# Nanobody design against a Rotaria MIT domain-containing protein

The target is an MIT domain-containing protein from Rotaria sp. Silwood2, possibly just one domain of it. The binder is a 120-residue nanobody (VHH). Every structure here is a computed model, and every binding outcome is a prediction rather than a measurement.

Target sequence: MNSTEKAVEKLTGKIRHDLAMLYRQEAEHALNEQDDRITAKRLFAKSAKCYELLANETREKVKQYETTQRP

Starting nanobody: QVQLQESGGGLVQAGGSLRLSCAASGSISRINIMGWYRQAPGKQRELLASISALGSTDYADSVKDRFTISRDNAKNTVYLQINSLKPEDTAVYYCNSLNFDYDGDAEDYWGQGTQVTVSS

In silico complex, binder last:
């Protein structure tokens, strides 16, 4: 796991969401303003990884609720 | 390279307030997360507050009712307002910048720290 992945895993969901947005904004800038498709693809991939980690965190909360709370 | 310079520390009576500043210069990534940490003698450095380049914030539970992080992106400066200070808040306060590059790793940059001393 590289240092970016380790750093992202330490972030809270709110800050991690902002990181995903920042990567996406920089990807769109590279594509739309600079026509730099290689950089855009790389930055979109980093954004997608951040969203994937957010989704995993959310799914874990669902599991925790299902195992601990049945009225 | 990123340079961080903290200011605003000092000696303050219990119940007082200080506003710490961290001016960032150099090659600051647009994709960054700034934070404040502190370290008291004999203790590990602890994260107090973080703020992203988009402005979302997060706080350690121990300080969330008393501390406020903010940033001015035009000045590349991050602030920590520390209120209702207690003697146990005595520590060196450090600014951190976590810069994410486009190809690989995030890099941490640290300031030299500013001393906050709270007298009873």
């Amino acid at each position: 796991m590289n240092s970016t992945e380790k750093a992202v895993e330490k972030l809270t969901g709110k800050i991690r969401h902002d990181l995903a947005m920042l990567y996406r904004q920089e990807a769109e800038h590279a594509l739309n303003e600079q026509d730099d498709r290689i950089t855009a693809k790389r930055l979109f991939a980093k954004s997608a990884k951040c969203y994937e980690l957010l989704a995993n965190e959310t799914r874990e909360k669902v599991k925790q609720y299902e195992t601990t709370q049945r009225p | 390279q990123v340079q961080l310079q903290e200011s605003g520390g000092g000696l303050v009576q219990a119940g007082g307030s200080l506003r710490l500043s961290c001016a960032a210069s150099g090659s600051i990534s647009r994709i960054n997360i700034m934070g404040w940490y502190r370290q008291a003698p004999g203790k590990q450095r602890e994260l107090l507050a973080s703020i992203s380049a988009l402005g979302s914030t997060d706080y350690a539970d121990s300080v969330k009712d008393r501390f406020t992080i903010s940033r001015d992106n035009a000045k590349n400066t991050v602030y920590l307002q520390i209120n209702s200070l207690k003697p146990e808040d005595t520590a060196v306060y450090y600014c951190n910048s976590l810069n994410f590059d486009y190809d690989g790793d995030a890099e941490d940059y640290w300031g030299q720290g500013t001393q906050v001393t709270v007298s009873s």

Numbering is sequential along each chain and follows no antibody scheme. The site is mostly helical, with nonpolar surface at target L11, I15, L19, L22 and Y23, acids at target D18 and E26, and basic groups at target K14, R42 and K46. Initially, the nanobody's CDR1 loop lies along target L11 to E26, CDR2 sits around target D18, and CDR3 spans target T4 to L43.

All mutations are in the nanobody, and target residues are labeled as such. Each variant is compared with the parent sequence, the best design up to that point.

## 1. S52->D/A106->P

The predicted consequence of S52->D/A106->P is preserved binding. In CDR2, S52 hydrogen-bonds to target D18, whereas aspartate rests against target I15 and D18, bringing like charges together. In CDR3, proline trades a backbone hydrogen bond to target T4 for packing on target S3, T4 and A7. Gains may offset losses, and the parent sequence stays.

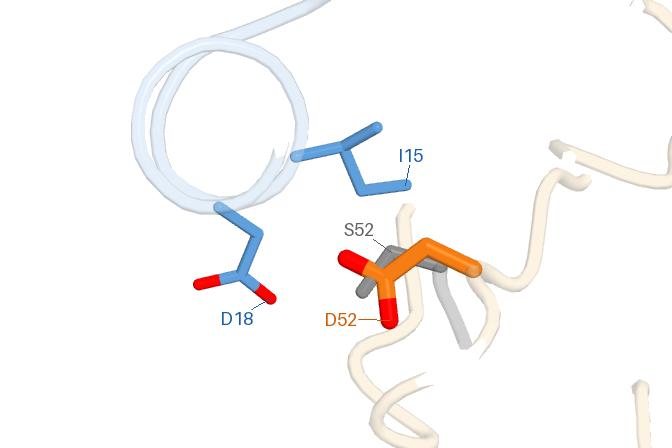
S52->D beside target I15 and D18, with the old side chain in gray, the new one in orange and target residues in blue. Dashes in these pictures mark polar contacts in a single prediction; a bond that most other predictions lack is treated as absent in the text.

## 2. S50->T/T57->Y

Here S50->T/T57->Y keeps modeled binding steady. Both positions are in CDR2. Residue 50 only grazes target I15 either way, while Y57 gains a hydrogen bond to target K14 through its backbone. The ring finds no firm contact, which may explain the lack of benefit. Neither mutation is kept.

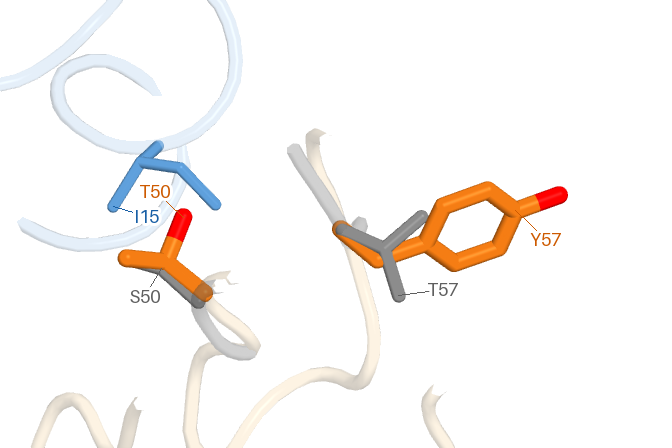
S50->T/T57->Y near target I15.

## 3. I31->L/G104->L

Predicted binding under I31->L/G104->L is impaired. In CDR1, I31 lies against target L22, Y23 and E26, and the differently branched leucine loses the last of these. In CDR3, L104 gives up glycine's backbone hydrogen bond to target T4 and merely brushes target K46. Either loss could be responsible, and both mutations are dropped.

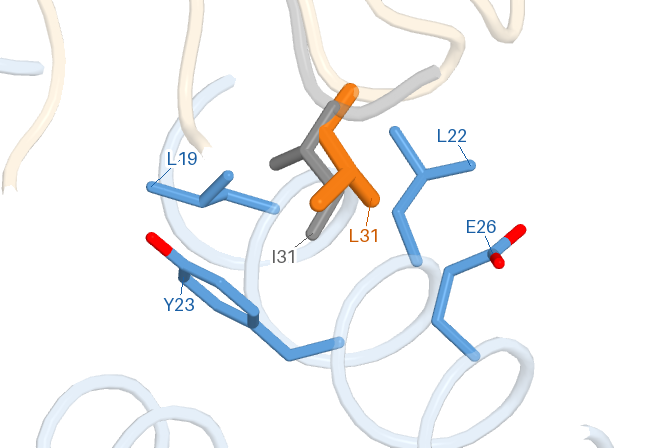
I31->L among target L19, L22, Y23 and E26.

## 4. A106->L

Computed against the parent sequence, A106->L is flat for binding. The backbone hydrogen bond to target T4 disappears, and leucine only skims target S3 and A7. That bond therefore seems dispensable, and the parent sequence is unchanged.

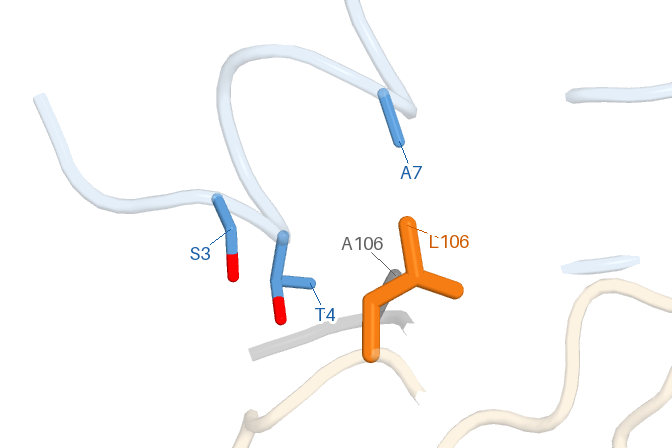
A106->L beside target S3, T4 and A7.

## 5. S56->T/D105->T

Variant S56->T/D105->T is predicted to be affinity-preserving. In CDR2, T56 retains a hydroxyl and its hydrogen bond to target D18, loses the backbone bond, and adds packing on target K14, I15 and D18. In CDR3, residue 105 stays marginal, near target S3. The conserved hydroxyl may explain the tolerance at 56. Neither mutation is adopted.

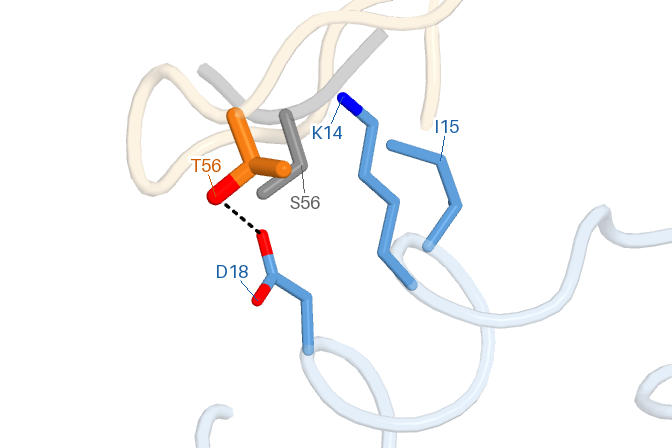
S56->T with target K14, I15 and D18.

## 6. L98->I/G104->N

The expected consequence of L98->I/G104->N is unchanged binding. In CDR3, residue 98 loses its contact with target A7, and N104 passes lightly by target T4 and K46 without glycine's backbone bond. Neither interaction appears essential in this setting. The parent sequence stands.

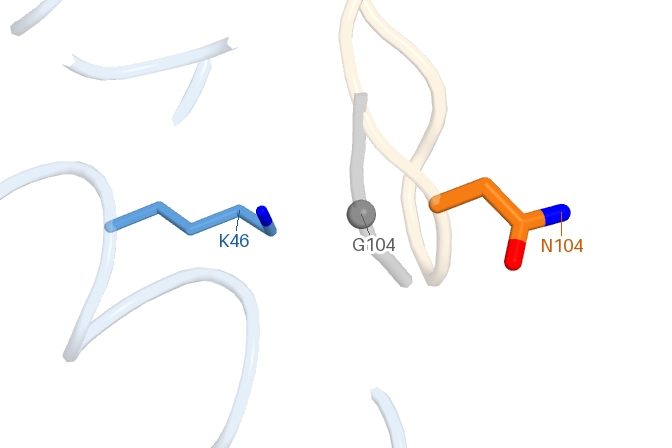
G104->N near target K46.

## 7. L54->Y/F100->E

Here L54->Y/F100->E lowers predicted binding. In the parent sequence, L54 in CDR2 covers target D18 and L22, and F100 in CDR3 nestles against target A7, L19 and Y23. The variant cannot be placed reliably on the target. Putting a carboxylate on that nonpolar patch is a plausible cause, though the bulkier Y54 may contribute. Both mutations are discarded.

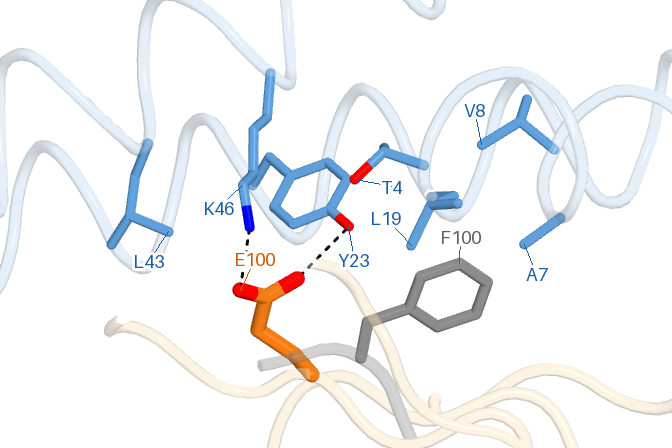
F100->E with surrounding target residues, including A7, V8, L19 and Y23.

## 8. D105->K

Modeled binding under D105->K is improved. Aspartate and lysine alike make only glancing contact with target S3 and T4, so the contacts do not explain why the charge reversal helps. This variant becomes the parent sequence.

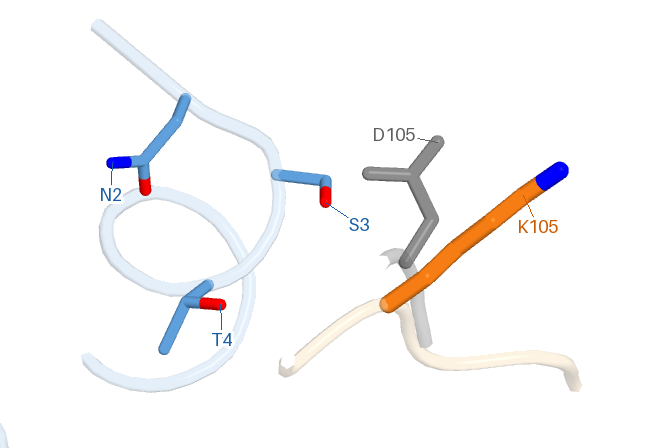
D105->K near target N2, S3 and T4.

## 9. S52->N/G104->H

Computed against the parent sequence, S52->N/G104->H is strongly negative for binding. S52 hydrogen-bonds to target D18 and the G104 backbone to target T4, but the variant has no dependable modeled placement. Larger side chains may crowd these spots, although each position tolerates one in an earlier variant, so size alone is an incomplete explanation. Neither mutation is kept.

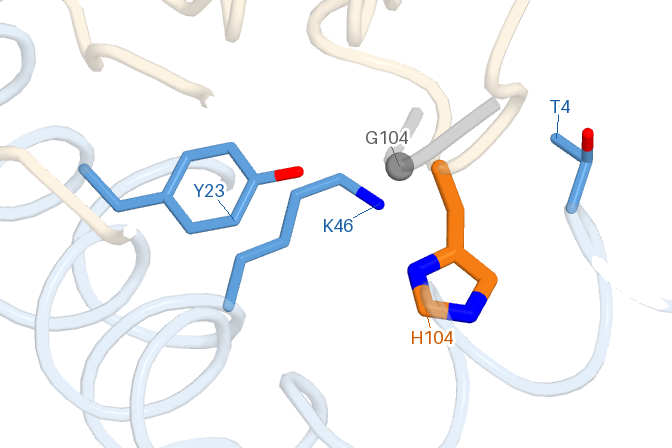
G104->H with target T4, Y23 and K46.

## 10. D103->Y/D108->Q

Variant D103->Y/D108->Q is predicted to be affinity-enhancing. In CDR3, Y103 replaces a salt bridge to target R42 with packing against the same arginine, and keeps a backbone hydrogen bond to target K46. Q108 settles against target T4, where aspartate has no consistent contact. Nearby, F100 shifts from target A7 to V8, and D101 and G104 lose backbone bonds. Added packing may outweigh the lost polar contacts, but neither mutation can be credited alone. Both enter the parent sequence.

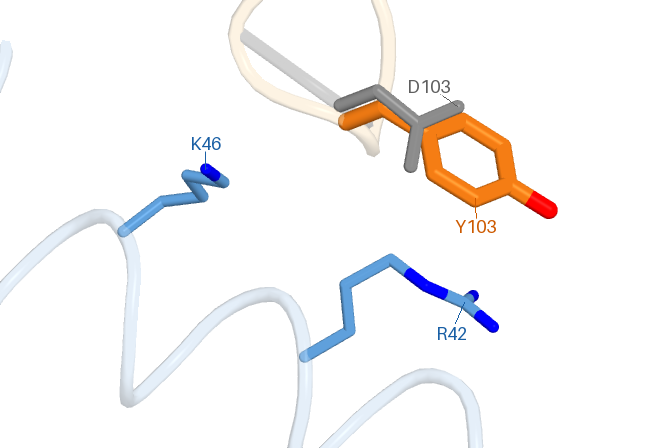
D103->Y beside target R42 and K46.

## 11. L54->K/Y103->V

The predicted consequence of L54->K/Y103->V is greatly weakened binding. L54 rests on target D18, M21 and L22, while lysine finds no lasting partner. The nanobody sits differently, with residue 103 leaving target R42 and K46 for target K49, C50 and L53. Losing packing in two loops may unseat it. The variant is set aside.

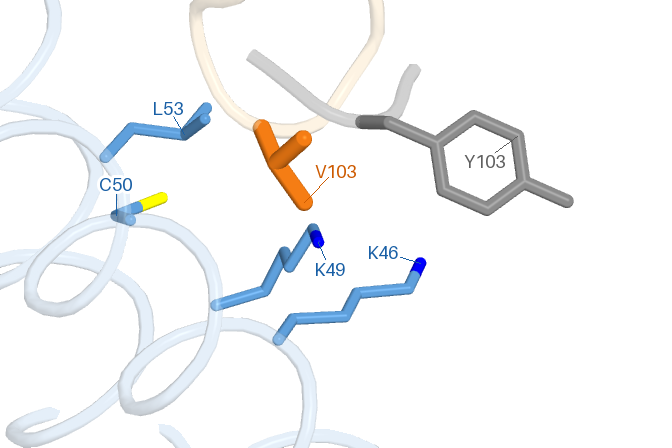
Y103->V with target K46, K49, C50 and L53, the old binder superimposed on the new pose.

## 12. L98->I/Q108->D

Here L98->I/Q108->D lowers expected binding. I98 loses the packing on target A7, while D108 still touches target T4 and adds a hydrogen bond to it. Y102 switches its hydrogen bond from target E26 to D36, and CDR2 loses contacts with target K14 and L22. Since L98->I is tolerated in variant 6, the restored charge at 108 is suspect, but it is not isolated. The parent sequence stays.

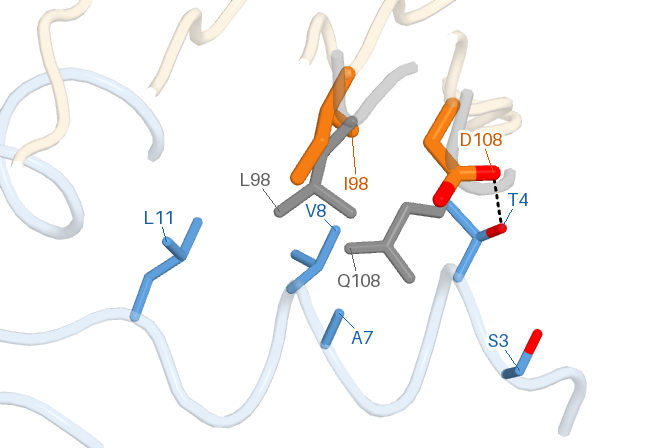
L98->I/Q108->D with target S3, T4, A7, V8 and L11.

## 13. Y102->E/Y103->A

Predicted binding under Y102->E/Y103->A is severely impaired. In CDR3, Y102 hydrogen-bonds to target E26 and leans on target T39 and L43, which glutamate hardly reaches. A103 keeps the backbone bond to target K46 but loses the packing on target R42. Removing both rings probably costs more than new contacts from R30 and D58 repay. Both tyrosines are retained.

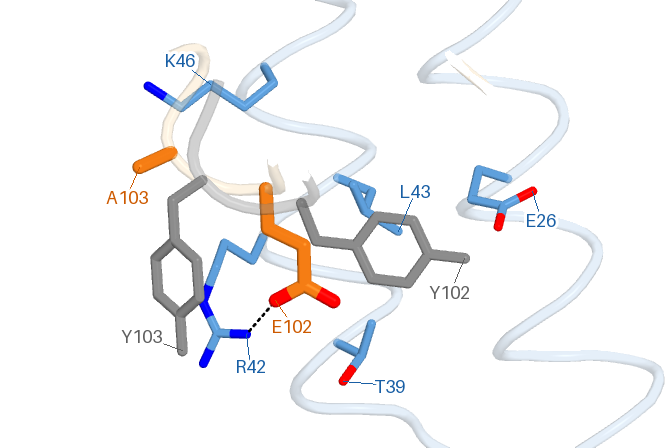
Y102->E/Y103->A among target E26, T39, R42, L43 and K46.

## 14. D58->Y/K105->D

Computed against the parent sequence, D58->Y/K105->D is positive for binding. In CDR2, Y58 gives up aspartate's hydrogen bond to target T12 and only brushes target I15. K105 has no stable contact, whereas D105 forms salt bridges with target R42 and K46. R30 and Y102 also gain hydrogen bonds, to target H29 and D36 respectively.

This reverses the mutation of variant 8, but aspartate now meets basic residues instead of target S3 and T4. Its value may thus depend on the surrounding loop, though its effect cannot be separated from that of Y58. Both mutations are carried forward.

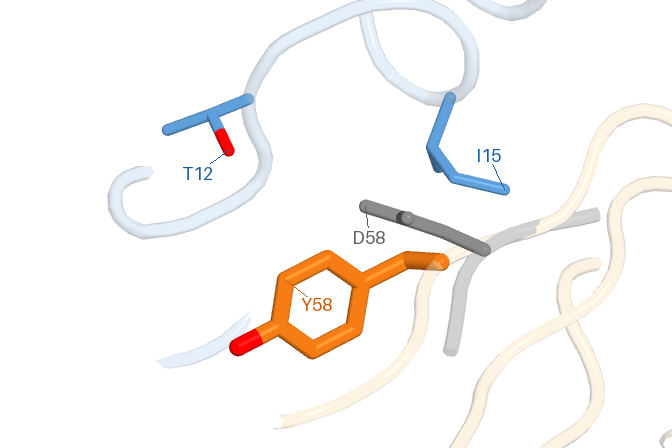
D58->Y beside target T12 and I15.

## 15. S50->N/S52->G

Variant S50->N/S52->G is predicted to be sharply affinity-lowering. N50 gains packing on target I15, but G52 has no hydroxyl to bond with target D18. Variant 1 survives losing that bond, so lost packing, glycine's flexibility or the larger N50 may matter too. Neither mutation is kept.

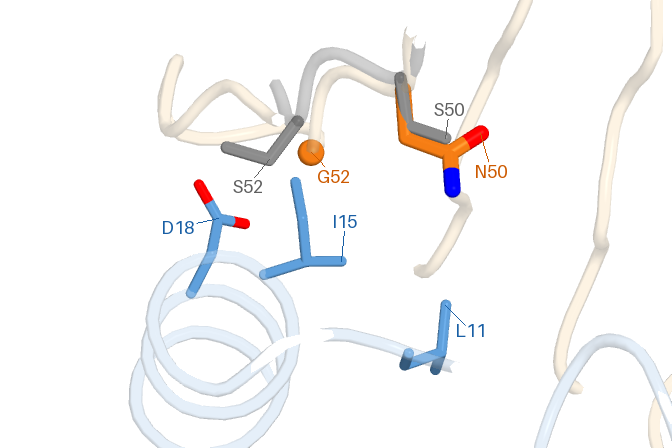
S50->N/S52->G with target L11, I15 and D18.

## 16. R30->K/S52->Y

The modeled consequence of R30->K/S52->Y is much weaker binding. In CDR1, R30 forms a salt bridge with target E26 and a hydrogen bond with target H29, while S52 fits against target D18. No trustworthy complex emerges for the variant. Lysine conserves the charge, so crowding by tyrosine seems the likelier cause. The parent sequence stands.

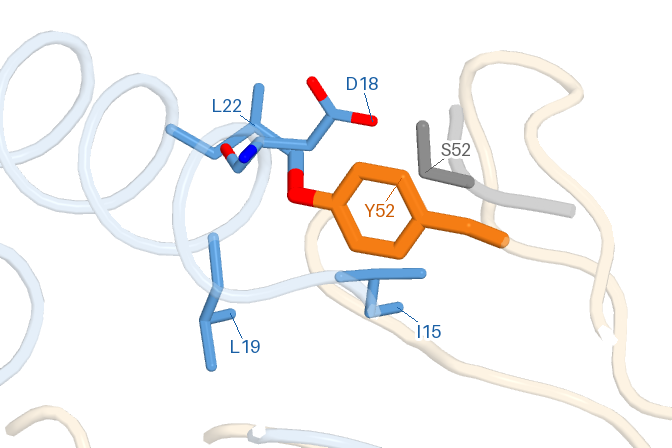
S52->Y with target I15, D18, L19 and L22.

## 17. S56->Y

Here S56->Y lowers predicted binding steeply. Serine touches target K14 and hydrogen-bonds to target D18, and with tyrosine the nanobody's position becomes uncertain. Given the tolerance for threonine in variant 5, this spot appears to suit a short hydroxyl side chain. Serine stays.

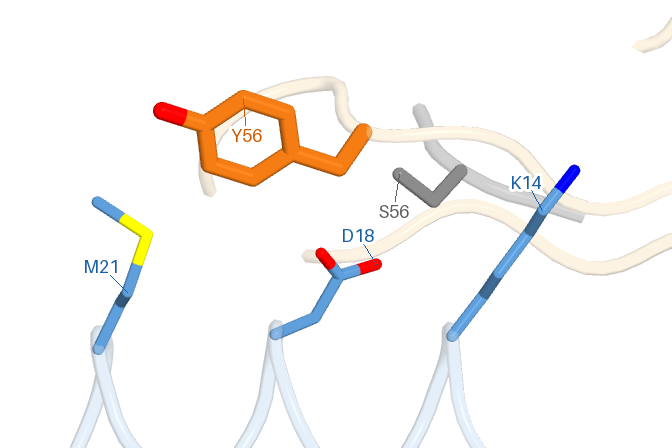
S56->Y with target K14, D18 and M21.

## 18. I28->V/D101->N

Expected binding under I28->V/D101->N is preserved. Neither residue 28 in CDR1 nor residue 101 in CDR3 engages the target consistently before or after, which probably explains why these conservative changes matter little. They are not adopted.

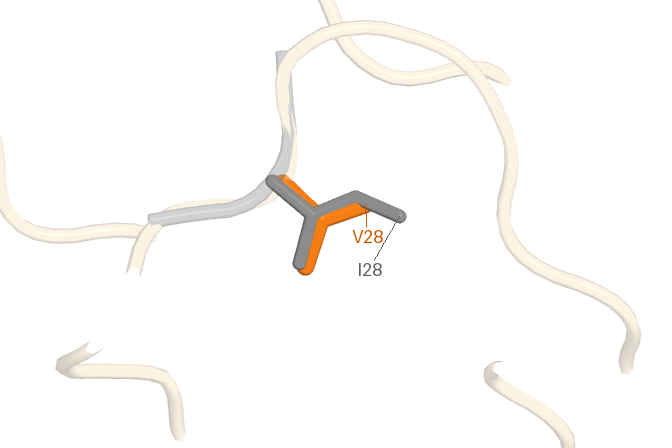
I28->V, with no target residue near enough to draw.

## 19. I28->V

Computed against the parent sequence, I28->V alone is flat for binding. Valine is one carbon smaller, and neither side chain holds a contact with the target. L98 picks up target V8 without evident benefit, and the parent sequence is unchanged.

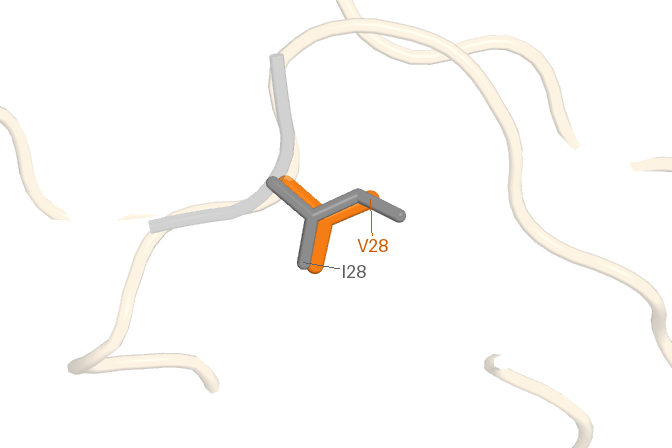
I28->V as a single mutation, with no target residue in drawing range.

## The resulting design

The best design is variant 14, which differs from the start by D58->Y/D103->Y/D108->Q. It is predicted to bind far better than the starting nanobody, and its interface is modeled with confidence.

Final nanobody: QVQLQESGGGLVQAGGSLRLSCAASGSISRINIMGWYRQAPGKQRELLASISALGSTYYADSVKDRFTISRDNAKNTVYLQINSLKPEDTAVYYCNSLNFDYYGDAEQYWGQGTQVTVSS

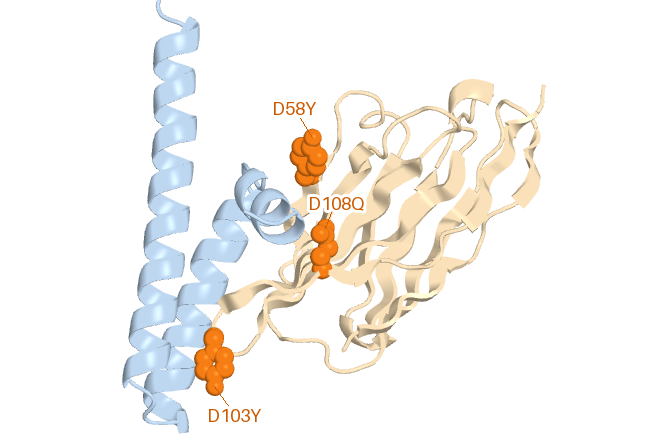
The whole final complex, with the target in pale blue, the binder in pale orange and side chains that differ from the start as orange spheres.

## What this target wants from a binder

The predictions favor nonpolar side chains at I31, I33, L54, L98 and F100, covering the target's surface from A7 to Y23. Beside target D18 they favor small hydrogen-bond donors: serine at 52, and serine or threonine at 56. R30 supplies a positive charge for target E26.

In CDR3, the predictions favor tyrosines at 102 and 103, near target D36, T39 and R42, and neutral glutamine at 108 against target T4. Aspartate suits 105 when it can reach target R42 and K46. Y58 belongs to the best design but has no clear contact role, and positions 28 and 106 tolerate the changes tried.

The predictions most directly disfavor a large ring at 56. With less certainty, because the mutations come in pairs, they also argue against charges at 54 or 100, asparagine, glycine or tyrosine at 52, leucine or histidine at 104, and removing the rings at 102 and 103.